# Working a minibinder into a greasy, acid-lined groove on a TPR protein

This site asks a binder to do two jobs at once. Aromatic and methionine side chains on the target's helices want greasy partners, while the acidic groups scattered among them want positive charge or hydrogen bonds. A side chain that suits one spot can be wrong a single helical turn away.

The target is a tetratricopeptide repeat (TPR) family protein, possibly just one domain of it. The binder is an 86-residue minibinder with three helices. The structures and the affinity changes below are all computed, not measured, so experiments could disagree with them.

Target sequence: MSDSSNIDIYNADLSSGVTAFDTKNFTMAYQLLAPLATKGNAEALWRVGMMQMNGLGMVENQPLGFENFLQAAGKGHAFAHHMLGVAYMTGEGVEKDIIQSIEWFKKGAKFGISGPMYTLGMLFEDGKEVKQDLEKAQFWFDKADRVSL

Starting binder sequence: MEEEEERERRMERRFDRYWEKFLSVASSLFNDDDDDDDDDDDDDTFSFEKFQRLLWEFLAFLYTFMFFLNRDKKSLAKFLRFFLRL

The predicted pose of the binder on its target:
Amino acid sequence: MSDSSNIDIYNADLSSGVTAFDTKNFTMAYQLLAPLATKGNAEALWRVGMMQMNGLGMVENQPLGFENFLQAAGKGHAFAHHMLGVAYMTGEGVEKDIIQSIEWFKKGAKFGISGPMYTLGMLFEDGKEVKQDLEKAQFWFDKADRVSL
Amino acid sequence: MEEEEERERRMERRFDRYWEKFLSVASSLFNDDDDDDDDDDDDDTFSFEKFQRLLWEFLAFLYTFMFFLNRDKKSLAKFLRFFLRL
Repeated sequence: MSDSSNIDIYNADLSSGVTAFDTKNFTMAYQLLAPLATKGNAEALWRVGMMQMNGLGMVENQPLGFENFLQAAGKGHAFAHHMLGVAYMTGEGVEKDIIQSIEWFKKGAKFGISGPMYTLGMLFEDGKEVKQDLEKAQFWFDKADRVSL
Repeated sequence: MEEEEERERRMERRFDRYWEKFLSVASSLFNDDDDDDDDDDDDDTFSFEKFQRLLWEFLAFLYTFMFFLNRDKKSLAKFLRFFLRL
């Protein structure tokens, strides 16, 4: 491999890219984070995925955003699991699949993220995407209420 | 029958509960009263990064909530982009 050893530059770029993303400077965030996402950095993958999924600072590309979320989740990124659940539920970047959506929300819930728990509760309470199951809905709402975050 | 209106009120109540939890968690990040006893990962009294992650998680949930209310992907994507540009 002859990657020309730009490691120090790319490590500094991660911090700057995350800051640019968090302050909504999405053009700069993409310039700094995209090379790091290509190298497999989970924070960069998730944030580039967000920019591609929603057209932030660039033309929207939902299939690429989905692929970046998948890679970030494979590296243990908690919020990427939530985003995969959303993508499968809405059919954005991937063919809609409510069974996969539920599985990814459950994985997000294992990280202690309350959004997936509330979403699972709403899915079972609403009964339009899956058969209504008020006991499961209450289980997930109660679980979400007990998470401190 | 106004089934759709009842459904929307039910969804709004679920959103309100999530919003109250978000405010409670965000407030605790500013107050530092106790990190919760779990310690420790560090001593920080306020974590801008943790607050930003909460905001992104809230926006993902807001998008999901609009999905339950509207089902129109174009309207939902438009609202999400608008909020993310704030």

In the starting model, helix 1 of the binder lies along the target's C-terminal part, with R7, R14 and R17 forming salt bridges to target D126, E125 and D145. Helix 2 supplies most of the greasy contact, including W56 against target F21, W46 and M50. Helix 3 reaches the target's N54 and E60 through R81. Each candidate below changes the running best, which at first is this starting design.

## L84M

The first candidate makes the replacement L84M on helix 3, and predicted affinity is essentially unchanged, so the starting design stays the running best. L84 packs against target N54 and L56. M84 sits against target K24 instead and makes a backbone hydrogen bond to it. Elsewhere, binder R81 loses its salt bridge with target E60. One greasy side chain replaces another, which may be why so little changes overall.

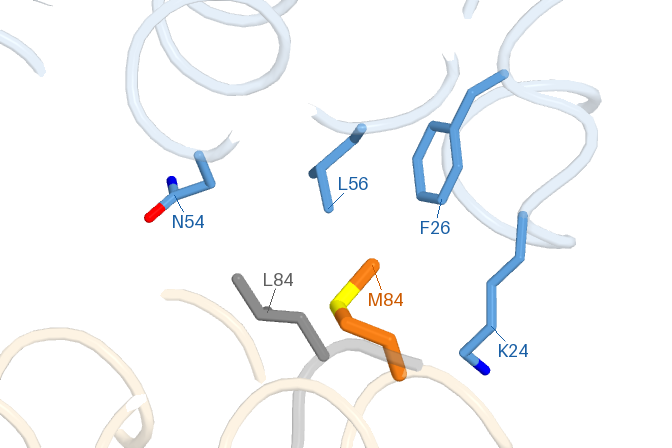
Close-up of L84M with target residues K24, F26, N54 and L56; the old side chain is gray, the new one orange and the target blue. The close-ups each come from a single predicted structure, whose polar contacts are dashed; the text counts only contacts that most of the models share.

## K21Y + E57T + R81L

This candidate carries three replacements, one on each helix, and its predicted affinity is much lower, so it is dropped. Before the change, K21 hydrogen-bonds to the backbone of target A144, D145 and V147, E57 packs on target I113, and R81 bonds to the backbone of N54 and pairs with E60. The model gives no trustworthy placement for the new side chains, so their contacts can't be read. Two positive charges facing a partly acidic surface are gone, which may contribute, but nothing here separates the three replacements.

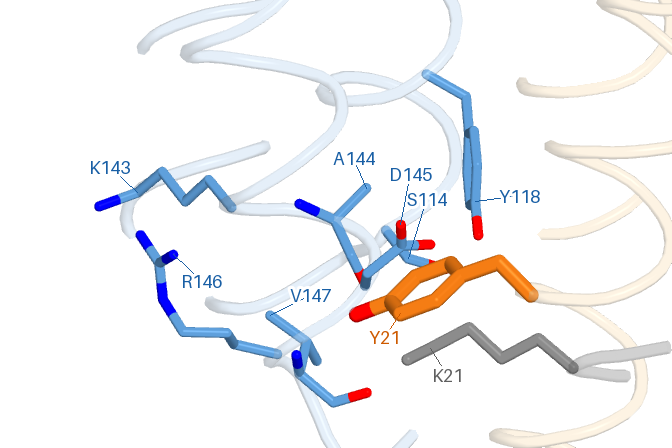
Close-up of K21Y, laid onto the earlier design's pose, with target residues S114, Y118, K143, A144, D145, R146 and V147.

## K50G

K50G, near the start of helix 2, leaves predicted affinity about where it was, and the running best stays the same. K50 has no steady contact with the target, and neither does G50. Glycine often loosens a helix, but no cost shows up here. With nothing touching the target before or after, a flat result is unsurprising.

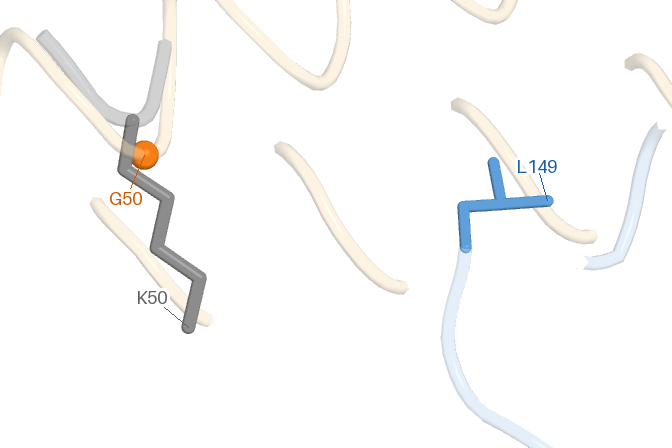
Close-up of K50G with target residue L149.

## A77R

The replacement A77R on helix 3 gives higher predicted affinity, and this candidate becomes the running best. A77 makes no steady contact. R77 reaches across to the target, where its side chain hydrogen-bonds to the backbone of M53 and to N54, and forms a salt bridge with E92. The likely reason is simple: a long, positively charged side chain now meets an acidic residue that a small alanine could not reach. Binder F48 also comes to pack on target D22.

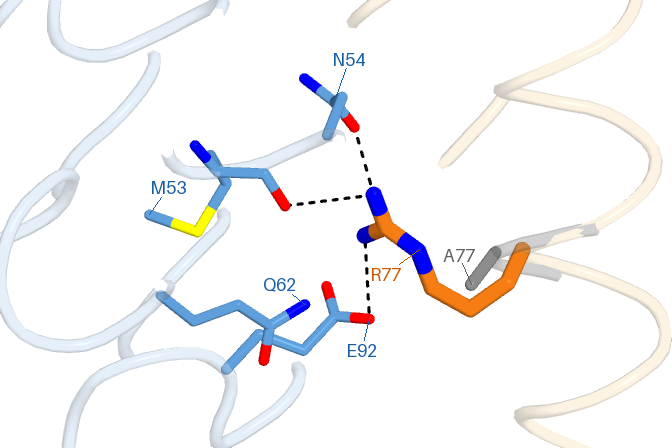
Close-up of A77R with target residues M53, N54, Q62 and E92.

## Q52T

Next is Q52T on helix 2, added to the design that carries R77. Predicted affinity is higher again, and the candidate is carried forward. Its own contact hardly explains that, since Q52 and T52 both pack on target D22. The other differences lie further off: binder F61 now also packs on G115, and R77 adds a salt bridge with E60. Whether threonine causes those shifts is unclear, so the gain is safer to note than to explain.

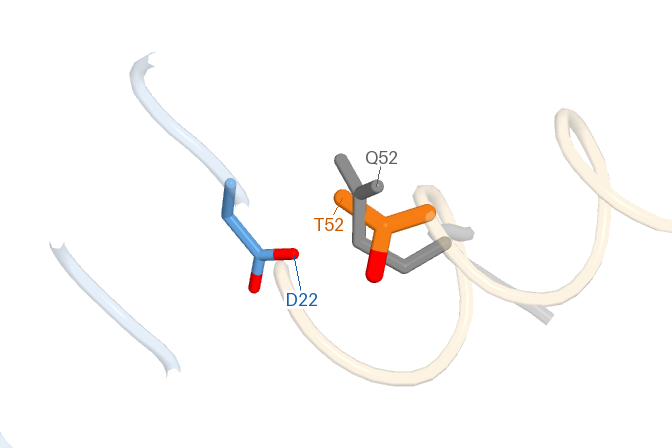
Close-up of Q52T with target residue D22.

## Y18F

Y18F, on helix 1, removes a single hydroxyl group, and predicted affinity is lower, so tyrosine stays. The ring keeps its place, packing on target Y118 and L149 in both versions. What differs locally is polarity, and phenylalanine may simply suit this spot less well, although no hydrogen bond from Y18 to the target is seen in the model. The salt bridge between binder R77 and target E60 is also missing in this candidate.

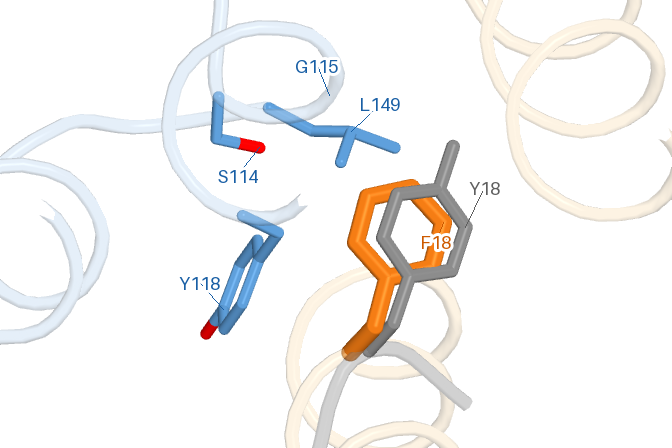
Close-up of Y18F with target residues S114, G115, Y118 and L149.

## F48R

F48R changes the loop that leads into helix 2, and predicted affinity is lower, so the running best keeps its phenylalanine. On paper the swap looks attractive, because F48 packs on target D22 and arginine could pair with that acid. In the model, R48 makes no steady contact with the target at all. The loss of the aromatic contact, with no salt bridge to replace it, is a plausible reason.

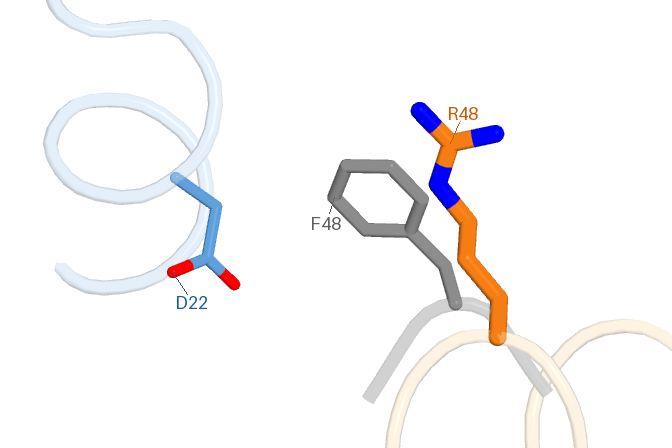
Close-up of F48R with target residue D22.

## A60K

A60K, in the middle of helix 2, brings much lower predicted affinity, and it is not kept. A60 is a small side chain resting against target F79 and H82. K60 touches H82 and M83 instead and no longer packs on F79. Helix 1 loses contacts too: R14 leaves M122, R17 leaves Y118, and K21 drops its bond to the backbone of D145. A long, charged side chain probably fits poorly where a small, uncharged one sits against an aromatic ring.

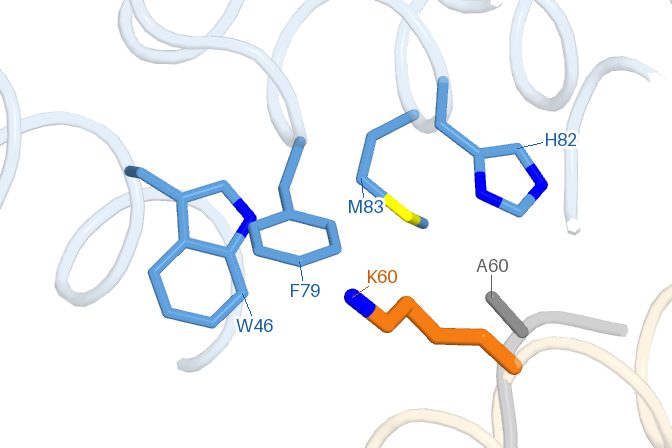
Close-up of A60K with target residues W46, F79, H82 and M83.

## R14Y

With R14Y on helix 1, predicted affinity holds steady, and the running best is not replaced. R14 packs on target M122 and F141 and forms a salt bridge with E125. Y14 still packs on both of those residues and exchanges the salt bridge for a hydrogen bond to the same E125. Tyrosine's mix of ring and hydroxyl may stand in well enough for arginine's length and charge.

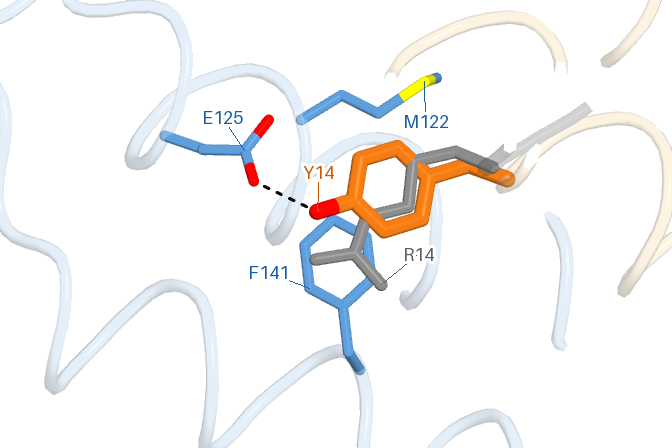
Close-up of R14Y with target residues M122, E125 and F141.

## F68L + R85E + L86A

Three replacements arrive together here, F68L on helix 2 and R85E and L86A at the binder's C-terminal end. Predicted affinity is higher, and the candidate becomes the running best. F68 packs on target T119, M122 and L123, whereas L68 packs on M89 and M122. R85 has only marginal contact with K24 and G55, while E85 packs on L56. A86 gives up the backbone hydrogen bond that L86 makes to K24. Around them, binder T64 gains a hydrogen bond to T119 and R71 a salt bridge with E129. Leucine keeps position 68 greasy, which fits the methionines it meets, but the gain belongs to the set and can't be assigned to any one member.

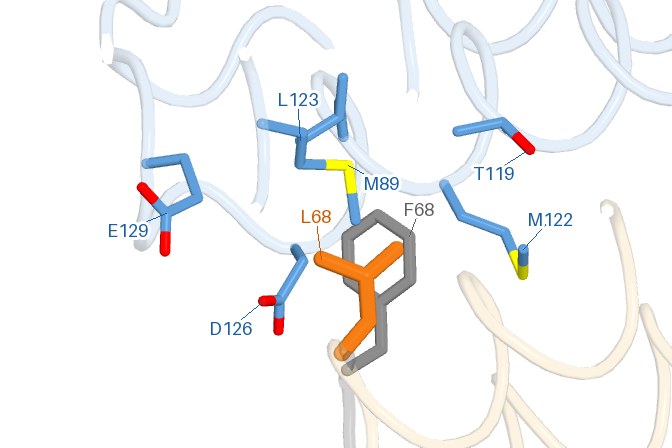
Close-up of F68L with target residues M89, T119, M122, L123, D126 and E129.

## R9E

R9E reverses a charge on helix 1, yet predicted affinity barely moves, and the running best keeps R9. Neither R9 nor E9 has a steady contact with the target. The position probably lies too far from the interface for its charge to matter much.

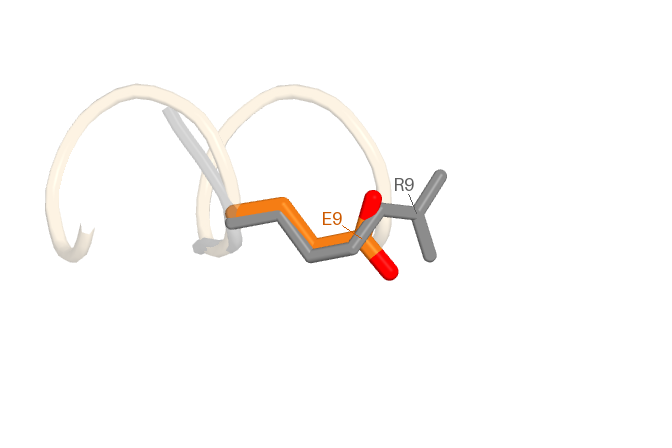
Close-up of R9E, with no target residue near enough to be drawn.

## K73I

K73I, early in helix 3, also leaves predicted affinity level, so lysine remains. K73 hydrogen-bonds to the backbone of target T90 and packs on E92. I73 loses that bond but packs on both residues. The added greasy contact may roughly offset the lost polar one.

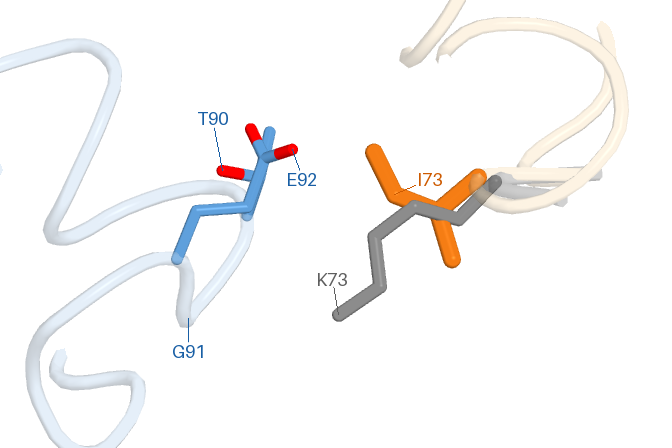
Close-up of K73I with target residues T90, G91 and E92.

## R14Y + T64S + R81K

This candidate pairs R14Y with T64S on helix 2 and R81K on helix 3. Predicted affinity is about the same, and none of the three is adopted. Y14 again hydrogen-bonds to target E125 while packing on M122 and F141. S64 is left with only faint contact where T64 packs on V86 and M89 and hydrogen-bonds to T119. K81 likewise loses R81's bonds to the backbone of N54 and G55. On the other side, binder R10 gains a salt bridge with E125. These gains and losses may balance, though the contacts alone don't prove it.

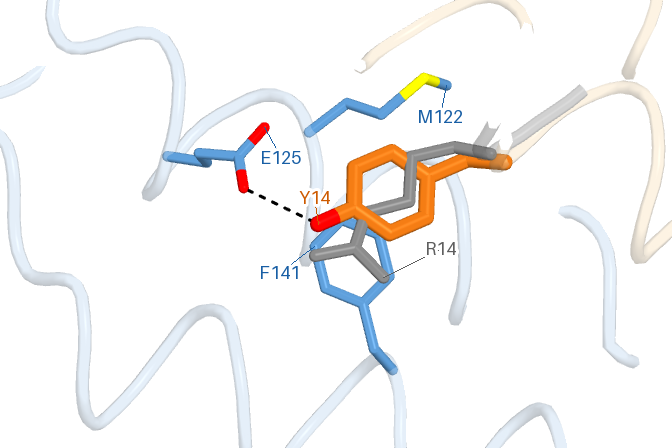
Close-up of R14Y with target residues M122, E125 and F141.

## E49R

E49R sits at the start of helix 2, and predicted affinity doesn't shift appreciably, so the running best stands. E49 makes no steady contact, while R49 packs on target V18 and hydrogen-bonds to T19. Nearby, T52 gains a hydrogen bond to D22. More contacts appear without any predicted benefit, and the model doesn't show why.

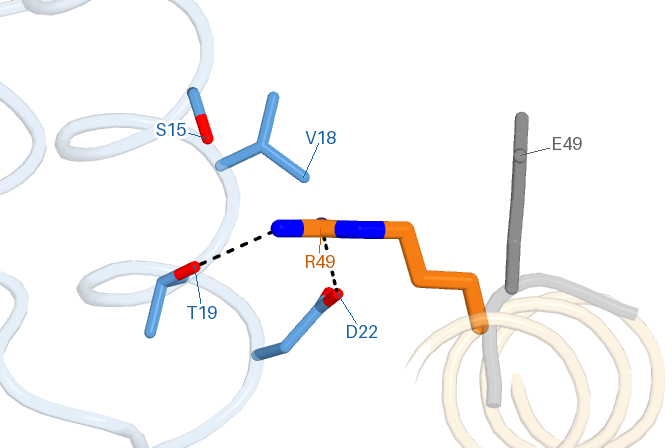
Close-up of E49R with target residues S15, V18, T19 and D22.

## R53W + E57L + F83L

Here R53W and E57L on helix 2 join F83L on helix 3, and predicted affinity comes out much as before, leaving the running best in place. R53 forms a salt bridge with target E43, whereas W53 packs on H77 and F79. E57 packs on F79 and I113 and hydrogen-bonds to H82, while L57 keeps only I113. F83 and L83 make the same backbone hydrogen bond to K24. Greasy contact may be making up for lost polar contact, but the three changes can't be judged separately.

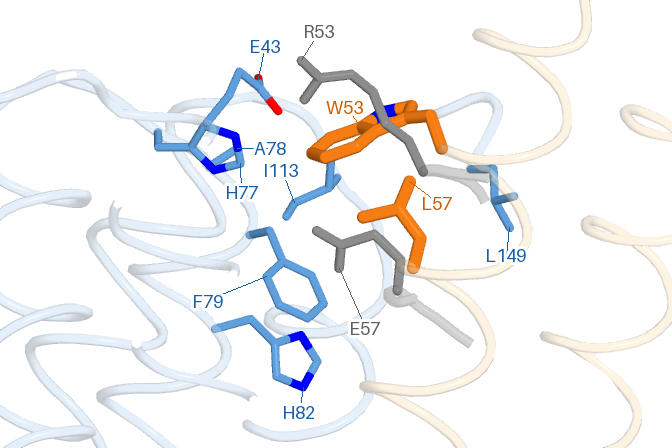
Close-up of E57L and R53W with target residues E43, H77, A78, F79, H82, I113 and L149.

## M11V + R53K + W56L

The last candidate combines M11V on helix 1 with R53K and W56L on helix 2. Predicted affinity is much lower, and it is rejected. W56 packs on target F21, W46, M50 and F79, but L56 keeps only W46. V11 barely meets D126, where M11 packs, and K53 loses R53's salt bridge with E43. The shrunken aromatic contact at position 56 is a reasonable suspect, though the three replacements were never separated.

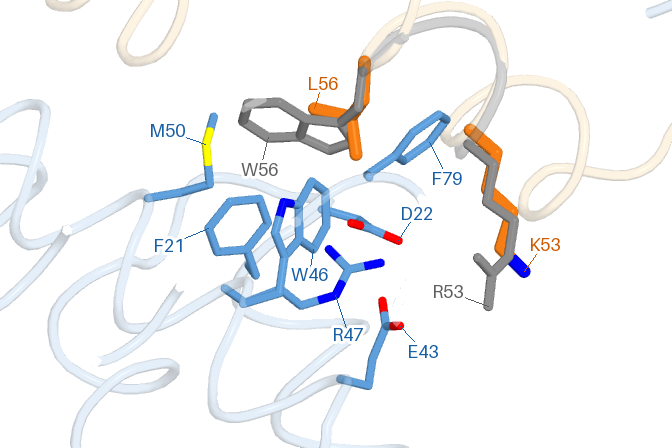
Close-up of W56L and R53K with target residues F21, D22, E43, W46, R47, M50 and F79.

## The design that remains

The best design overall is the one that carries A77R, Q52T, F68L, R85E and L86A. Its predicted affinity is much higher than the starting design's, and its modelled interface is confident.

Final binder sequence: MEEEEERERRMERRFDRYWEKFLSVASSLFNDDDDDDDDDDDDDTFSFEKFTRLLWEFLAFLYTFMFLLNRDKKSLRKFLRFFLEA

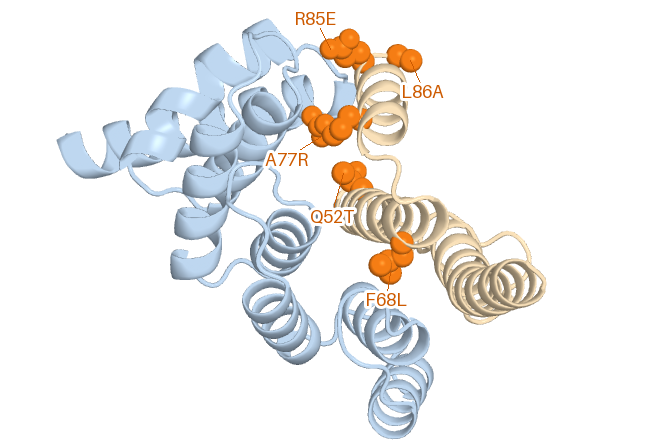
The whole final complex, with the target pale blue, the binder pale orange and the side chains that differ from the start shown as orange spheres.

## What this target wants from a binder

The predictions favor a greasy helix 2 with arginines placed around it. At position 56, a large aromatic ring spans target F21, W46, M50 and F79. Trading it for leucine goes with a large predicted loss, though two other changes came along. Position 60, against F79 and H82, should stay small and uncharged, since lysine there is costly by itself. Position 68 takes leucine well alongside M89 and M122, with the caution that its gain was shared with two changes at the C-terminal end.

The clearest single lesson in charge is position 77, where arginine reaches E92, N54 and the backbone of M53. Positive charge isn't a cure for every acid, however. At position 48, beside D22, the predictions favor phenylalanine over arginine. At position 52, near the same acid, they favor threonine over glutamine, for reasons the contacts leave open.

On helix 1, position 18 favors tyrosine over phenylalanine against Y118 and L149. Position 14 is more forgiving: arginine or tyrosine will do, and both meet E125 while packing on M122 and F141. Position 73 accepts lysine or isoleucine, and position 84 leucine or methionine.

Other positions call for doubt. K21, E57 and R81 were replaced together with a large predicted loss, yet E57L and R81K each appear in other combinations that cost nothing overall. That leaves the culprit unknown, and keeping K21 for its bonds to the target's backbone is the cautious choice. The salt bridge from R53 to E43 also looks dispensable in at least one combination.

What to avoid, then, is a long charged side chain in the small slot at 60, giving up the aromatic ring at 48, and, more tentatively, shrinking the one at 56. Extra contacts aren't a goal in themselves either, as arginine at position 49 gains some with no predicted benefit.